The target was a carboxymuconolactone decarboxylase-like domain-containing protein from Actinomycetota.

Target sequence: MTDYLPEVYKRFEQRFPAVKEAFDTLGAAEHEAGPLGEKERRLVKLGVAVGAESEGAVRSHARKLLGIGASEDEILHAVVLALTTVGFPATNAALGWAEEVLAEEPSQR

Starting minibinder sequence: MKNLTRKEKIQLFLEEFDKFNEENGFKDDSDMLSVKQIDFAEKLFDKYDFSEKDKKYLFDVTQ

In silico complex, binder last:
Amino acid sequence: MTDYLPEVYKRFEQRFPAVKEAFDTLGAAEHEAGPLGEKERRLVKLGVAVGAESEGAVRSHARKLLGIGASEDEILHAVVLALTTVGFPATNAALGWAEEVLAEEPSQR
Amino acid sequence: MKNLTRKEKIQLFLEEFDKFNEENGFKDDSDMLSVKQIDFAEKLFDKYDFSEKDKKYLFDVTQ
């Protein structure tokens, strides 16, 4: 399991500030590079996170998707679509991570 | 602040963190927090007295 390690992120930026700045600039450029809207971009990134087997990235994109109005079904469907490419163990882990975010978000009255 | 449930603390954390980002012009284009964002999140972790497990979760979902 990955522990909470904020100091690792802070040291990266402190040691390599120009690299961090370039990374942020690259991210912005990627978002503007083509016609996909915000929801479509985040669904693609969620799928990439599933394949990367990254708990943090799956959690991050699932929350961002909820914040821009994606439904729970849309989020879970995007995760499941990875199944035939990355296999059941990775997909099932990601379902668990995404479902946790869905359960923790104060979303409805 | 006293007598807040865990779920209420999470809600307040996320609202305050999102407001901080908006006010300071932080965008989520790279999915990697800056030092300023991490420092603010750590202040909120102390403010609401989150467990280590909850800090991990909140750190992940705000990347």

All structures and binding changes reported here were computed by a predictive model rather than measured.

## Candidate 1: Ile10→Val

The Ile10→Val variant was predicted to bind about as well as the starting sequence, which remained the working design. Ile10, in the binder's first helix, only grazed target Glu104, and the shorter valine made no consistent target contact. That marginal contact appeared dispensable.

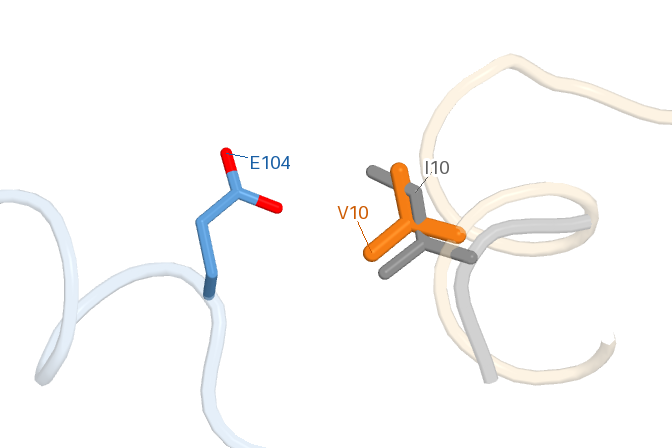
Ile10→Val near target Glu104, with the old side chain in gray, the new one in orange and target residues in blue. Here and below, any dashes link polar atoms that lie close in one sampled model; some don't hold up in repeat predictions, and the text doesn't count them.

## Candidate 2: Asp29→Gly/Asp39→Glu

Asp29→Gly/Asp39→Glu helped predicted binding, and this candidate became the working design. In the binder's loop between helices 1 and 2, Asp29 had rested against target Gly27, Ala28 and His31, hydrogen-bonding to the last. Gly29 instead formed a backbone hydrogen bond to target Lys45, perhaps permitted by glycine's flexibility. In helix 2, Glu39 gave up the salt bridge that Asp39 had made with target Lys10. Neither substitution was tested alone, so the gain could not be assigned.

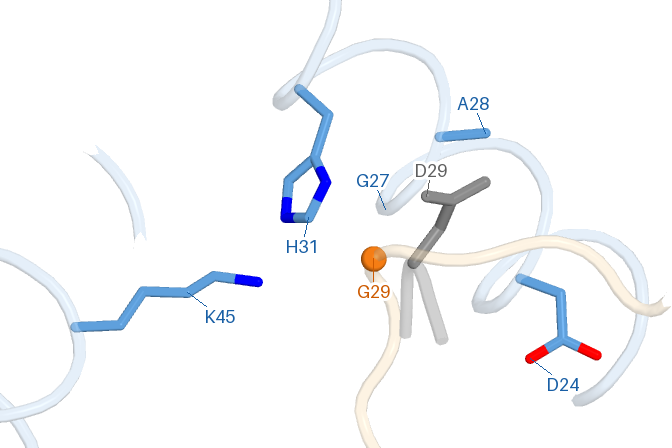
Asp29→Gly with target Asp24, Gly27, Ala28, His31 and Lys45.

## Candidate 3: Leu33→Phe

After Leu33→Phe, modelled binding moved downward relative to the working design, and leucine was kept. Both side chains at this binder loop position only brushed target Glu13 and Lys20, so the aromatic ring found no new surface. The contacts did not explain the decline.

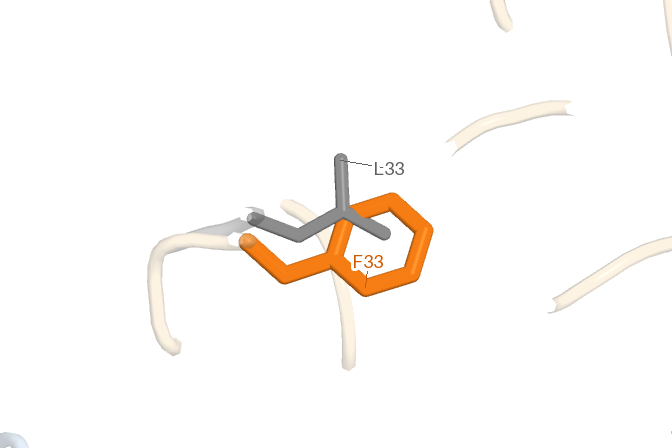
Leu33→Phe, with no target residue near enough to be drawn.

## Candidate 4: Asp31→Thr

Asp31→Thr gave what was likely a much poorer binder than the working design and was dropped. From the binder's loop, Asp31 had formed salt bridges with target Arg42, Lys45 and Lys64. Threonine lost all three and lay against target Phe23, while binder Gly29 lost its bond to target Lys45. A neutral side chain probably could not satisfy this cluster of positive charge.

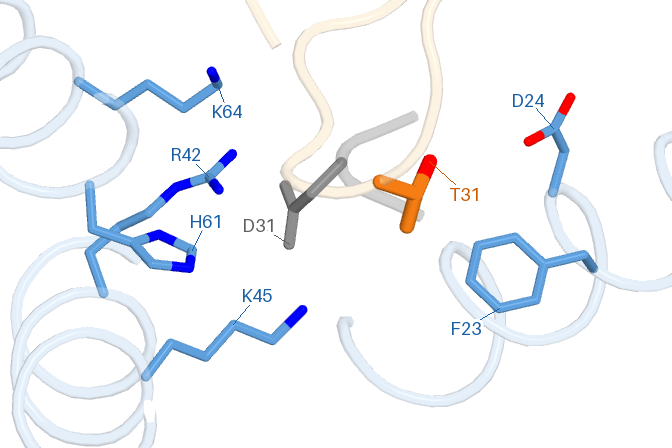
Asp31→Thr with target Phe23, Asp24, Arg42, Lys45, His61 and Lys64.

## Candidate 5: Phe59→Tyr

The Phe59→Tyr variant was expected to bind about as well as the working design, which stayed unchanged. Phe59, in binder helix 3, sat against target Tyr4, Pro6 and Tyr9. Tyrosine kept the first two contacts, and binder Ile38 gained one with target Pro6. The added hydroxyl appeared tolerated but found no hydrogen-bonding partner on the target.

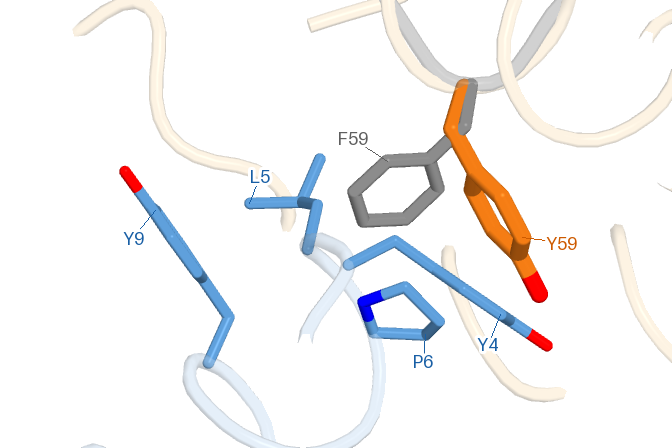
Phe59→Tyr with target Tyr4, Leu5, Pro6 and Tyr9.

## Candidate 6: Asp31→Glu

Asp31→Glu hindered predicted binding and was not retained. Glutamate preserved the binder loop's salt bridges to target Arg42 and Lys45 and touched target His61, but lost target Lys64. The bond from binder Gly29 to target Lys45 also disappeared. The decline was smaller than with threonine, suggesting that the charge was valuable but that the extra methylene positioned it less well.

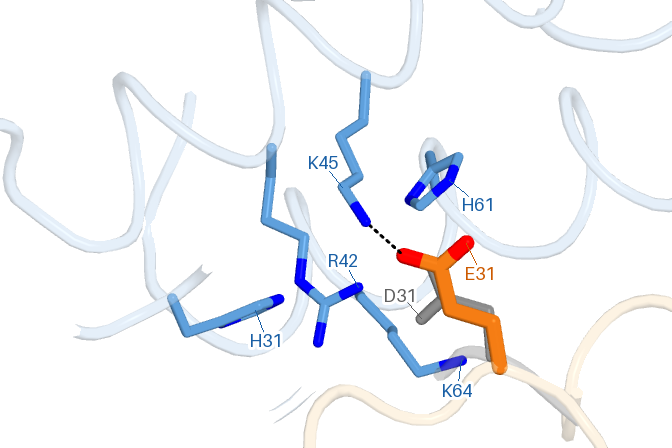
Asp31→Glu with target His31, Arg42, Lys45, His61 and Lys64.

## Candidate 7: Gln63→Asp

Per the model, Gln63→Asp moved binding downward, so the working design kept glutamine. This C-terminal binder residue retained its backbone hydrogen bonds to target Ser60 and Lys64, and aspartate added a hydrogen bond to target Tyr9. Elsewhere, binder Lys27 parted from target Asp24, and binder Phe45 from target Tyr4. Those losses may have outweighed the new bond, although the contacts gave no clear explanation.

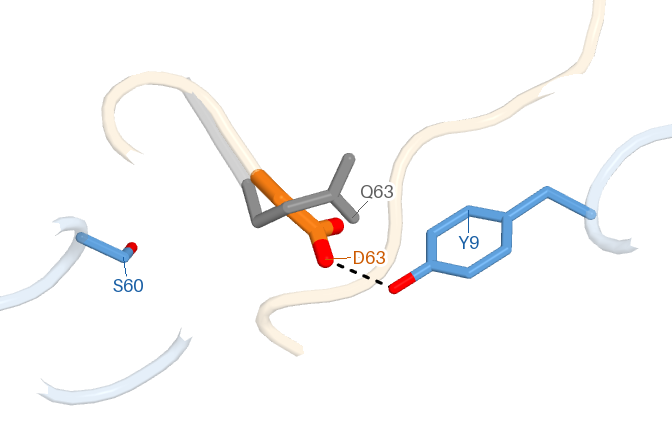
Gln63→Asp with target Tyr9 and Ser60.

## Candidate 8: Glu39→Arg

Glu39→Arg produced what was likely a better binder and became the new working design. Glu39, in binder helix 2, had only skimmed target Lys10, and arginine made similarly faint contact with target Lys10 and Gln14, so direct contacts did not explain the gain. Nearby, binder Ile38 met target Pro6, binder Glu42 hydrogen-bonded to target Tyr4, and binder Phe59 reached target Leu5. Binder Phe45 and Lys55 left target Tyr4. The benefit may have come from this rearrangement around the target's N-terminus.

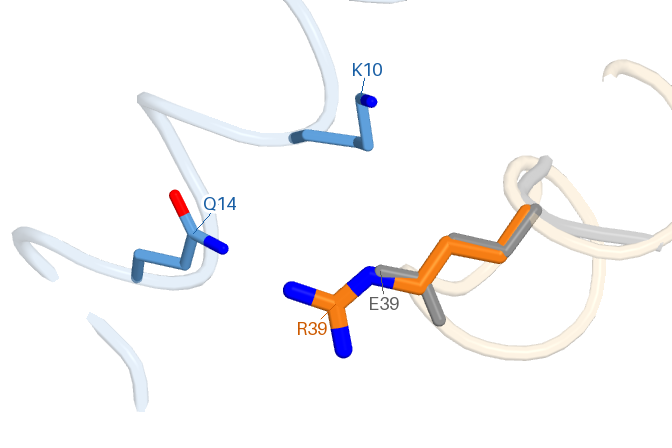
Glu39→Arg with target Lys10 and Gln14.

## Candidate 9: Glu42→Lys/Phe59→Tyr

The Glu42→Lys/Phe59→Tyr variant was predicted to bind far less avidly than the working design and was discarded. In binder helix 2, Glu42 had hydrogen-bonded to target Tyr4 and paired with target Lys10. Lysine lost both interactions, gaining a salt bridge to target Glu7 but placing its positive charge beside target Lys10. Binder Tyr59 kept target Pro6 but lost Leu5 and Tyr9. The earlier tolerance of Tyr59 cast suspicion on the charge reversal, but that test had used a different working design.

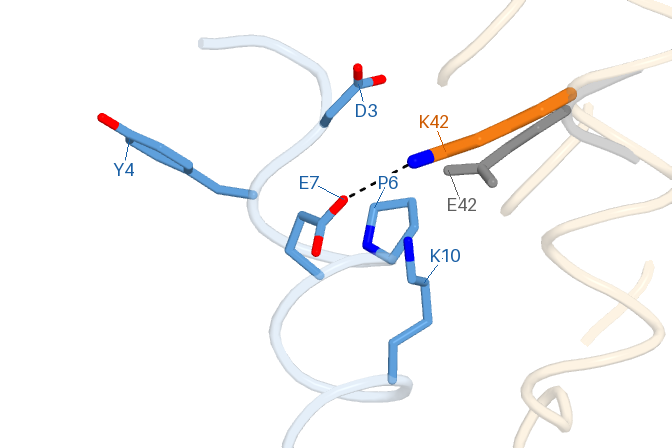
Glu42→Lys with target Asp3, Tyr4, Pro6, Glu7 and Lys10.

## Candidate 10: Lys27→Leu/Asp31→Glu

Lys27→Leu/Asp31→Glu strongly hindered predicted binding, and neither substitution was kept. In the binder's loop, Lys27 had lain against target Asp24 and hydrogen-bonded to target Thr25, whereas leucine made no lasting contact. Binder Glu31 hydrogen-bonded to target His61 but kept only the salt bridge to Lys45, losing Arg42 and Lys64. Glu31 had already been unfavorable alone, and removing a neighboring polar contact may have compounded the effect.

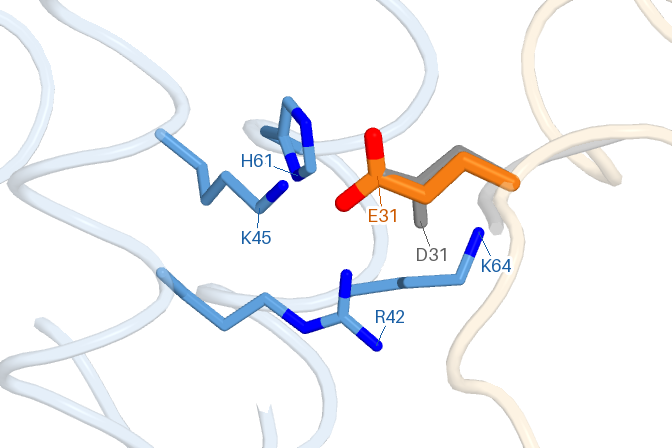
Asp31→Glu with target Arg42, Lys45, His61 and Lys64.

## Candidate 11: Ile10→Glu

With Ile10→Glu, computed binding moved downward, and the working design was retained. Where isoleucine had grazed target Glu104, glutamate brought a second negative charge. Binder Lys7, in the same helix, also lost its hydrogen bond to the backbone of target Ala103. Since valine had been tolerated, the cost probably arose from charge repulsion rather than from losing the isoleucine contact.

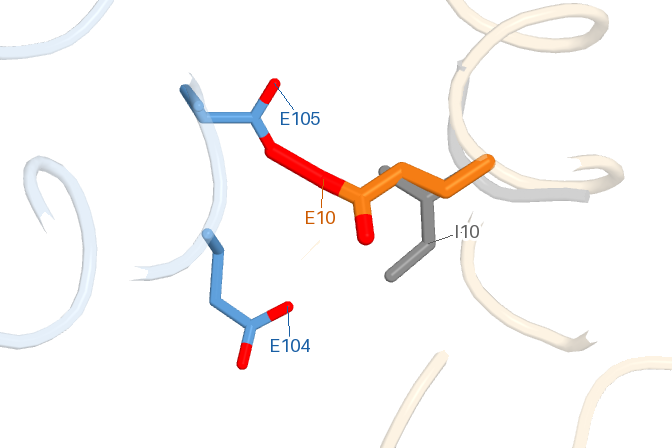
Ile10→Glu with target Glu104 and Glu105.

## Candidate 12: Ile38→Val

Ile38→Val yielded what was likely a far poorer binder than the working design and was set aside. Ile38, in binder helix 2, nestled against target Pro6, Tyr9 and Lys10. Valine, one carbon smaller, no longer reached Tyr9. Binder Glu42 also lost its bond to target Tyr4, and binder Lys27 lost its target contacts. The size of the drop suggested that this hydrophobic patch needed to be closely filled.

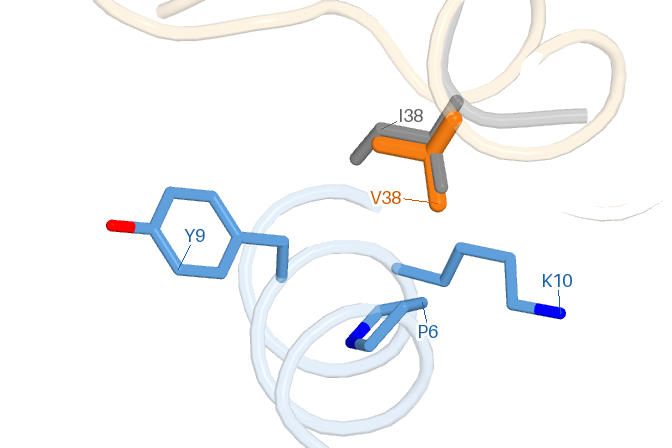
Ile38→Val with target Pro6, Tyr9 and Lys10.

## Candidate 13: Asp31→Gln

The Asp31→Gln variant was expected to bind much less avidly than the working design, so aspartate stayed. Glutamine formed none of the salt bridges to target Arg42, Lys45 and Lys64, and only brushed target Phe23, Asp24, Gly27 and Ala28. Binder Lys27 and Gly29 lost their hydrogen bonds as well. Both neutral replacements had thus cost more than glutamate alone, consistent with a need for negative charge here.

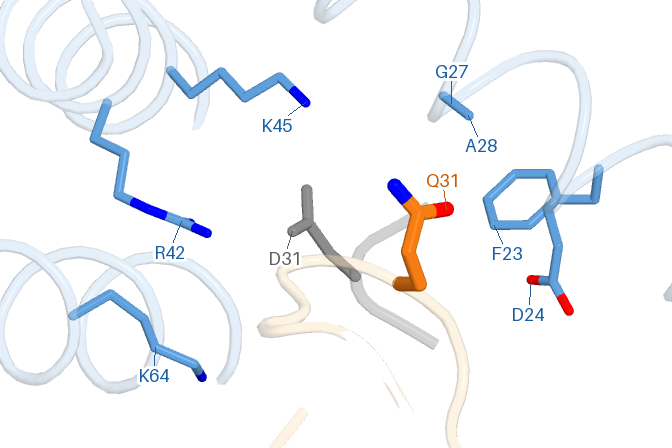
Asp31→Gln with target Phe23, Asp24, Gly27, Ala28, Arg42, Lys45 and Lys64.

## Candidate 14: Lys7→Ile/Glu42→Asp

Lys7→Ile/Glu42→Asp greatly hindered modelled binding and was not carried forward. In binder helix 1, Lys7 had hydrogen-bonded to the backbone of target Ala103, whereas isoleucine merely grazed target Glu104. In helix 2, the shorter Asp42 kept the salt bridge to target Lys10 but lost the hydrogen bond to target Tyr4. Each substitution removed a polar contact, and their contributions could not be separated.

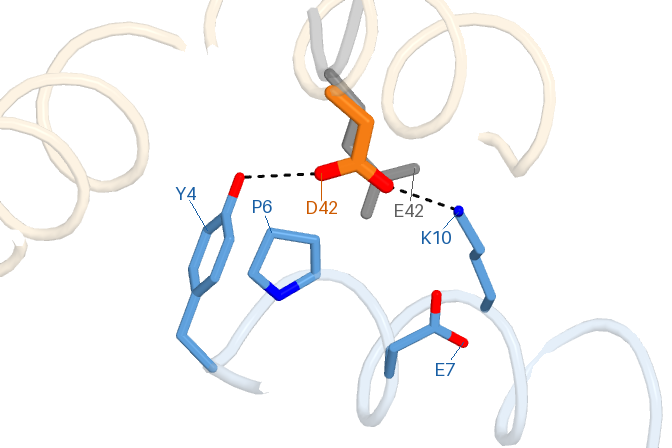
Glu42→Asp with target Tyr4, Pro6, Glu7 and Lys10.

## Candidate 15: Asp18→Trp

After Asp18→Trp, predicted binding moved sharply downward, and the working design stood. Asp18, in binder helix 1, had formed a salt bridge with target Arg63, while tryptophan found no stable partner. Other contacts along the helix also vanished: binder Arg6 with target Glu104, Lys7 with target Ala103, and Leu14 with target Arg63. Replacing the acid with a bulky neutral ring appeared to dislodge the helix.

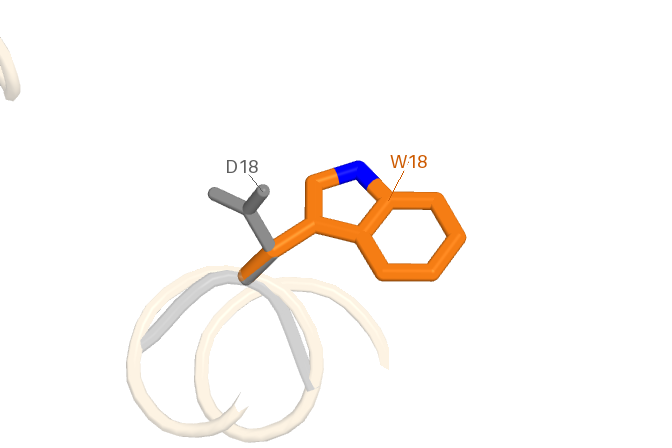
Asp18→Trp, with the old binder laid onto the new pose and no target residue near enough to be drawn.

## Candidate 16: Gly29→Met/Lys56→Arg

Gly29→Met/Lys56→Arg gave what was likely a poorer binder than the working design and was not adopted. In the binder's loop, Met29 leaned against target Ala28 and His31 but lacked glycine's backbone bond to target Lys45. In helix 3, Arg56 stayed against target Leu5 and near the positive target Arg59, but lost lysine's salt bridge to target Glu55. Either loss could have contributed, and a new salt bridge from binder Asp28 to target Lys64 apparently did not compensate.

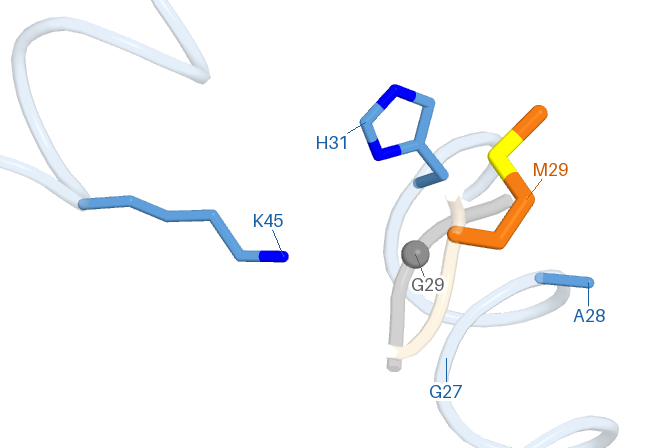
Gly29→Met with target Gly27, Ala28, His31 and Lys45.

## Candidate 17: Asp28→Gln

The Asp28→Gln variant was predicted to bind less avidly than the working design and was dropped. Binder loop residue Asp28 had paired with target Arg42 while lying near the similarly charged target Glu38. Glutamine removed both interactions and made a main-chain hydrogen bond with target Ala28. The salt bridge was probably worth more than the relief from repulsion.

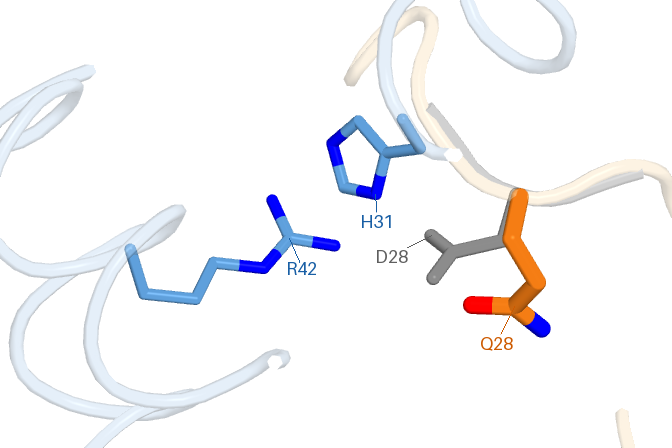
Asp28→Gln with target His31 and Arg42.

## Candidate 18: Asp60→Lys/Val61→Asp

Asp60→Lys/Val61→Asp severely hindered predicted binding, and the working design was kept. In binder helix 3, Asp60 had formed a salt bridge with target Arg59, and Val61 had rested against target Arg59 and Arg63. The model could not place this variant reliably, so its contacts were unknown. Reversing one charge and introducing another at a nonpolar contact were both plausible causes.

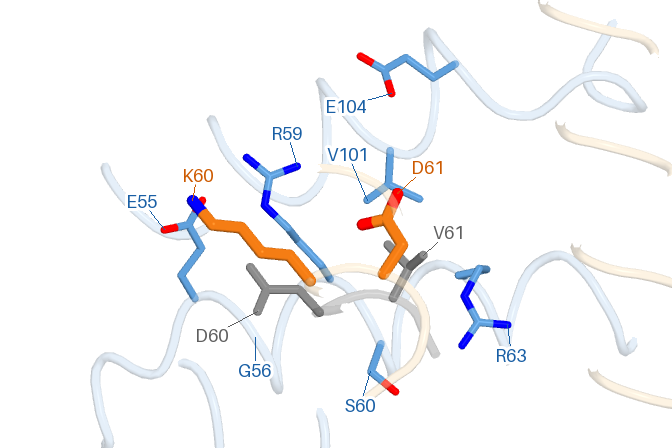
Asp60→Lys/Val61→Asp with target Glu55, Gly56, Arg59, Ser60, Arg63, Val101 and Glu104.

## Final design and target preferences

Candidate 8 was the best design overall. It differed from the start by Asp29→Gly/Asp39→Arg and was predicted to bind better, with a confidently modelled interface.

Final sequence: MKNLTRKEKIQLFLEEFDKFNEENGFKDGSDMLSVKQIRFAEKLFDKYDFSEKDKKYLFDVTQ

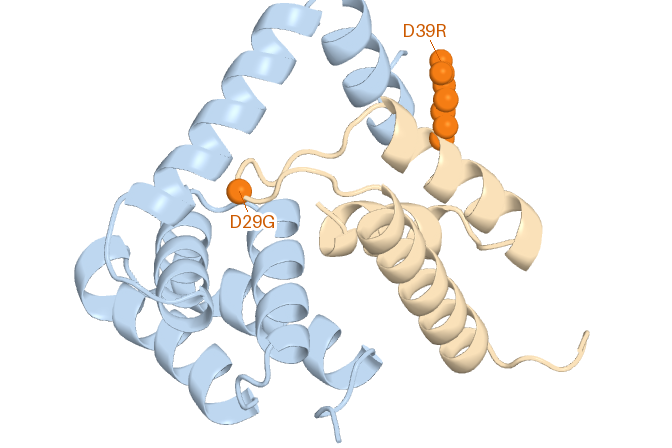
The whole final complex, with the target in pale blue, the binder in pale orange and the side chains that differ from the start as orange spheres.

The predictions favored an acidic binder loop facing target Arg42, Lys45 and Lys64. Aspartate at position 31 was the clearest preference, with Asp28 in support. Binder Asp18 appeared to anchor helix 1 at target Arg63, and Ile38 to fill the patch at target Pro6, Tyr9 and Lys10. Either phenylalanine or tyrosine served at binder position 59 when tested alone. Binder Arg39 was favored over glutamate despite little direct contact. Evidence for binder Lys7, Lys27, Gly29, Glu42, Lys56, Asp60 and Val61 came only from paired substitutions, but was consistent with preserving their contacts.

The predictions disfavored neutralizing or lengthening binder Asp31, removing the acid at position 18 or 28, shrinking Ile38, and placing an acid at position 10 beside target Glu104. Phenylalanine at binder position 33 and aspartate at 63 were also disfavored, for reasons the contacts left unclear.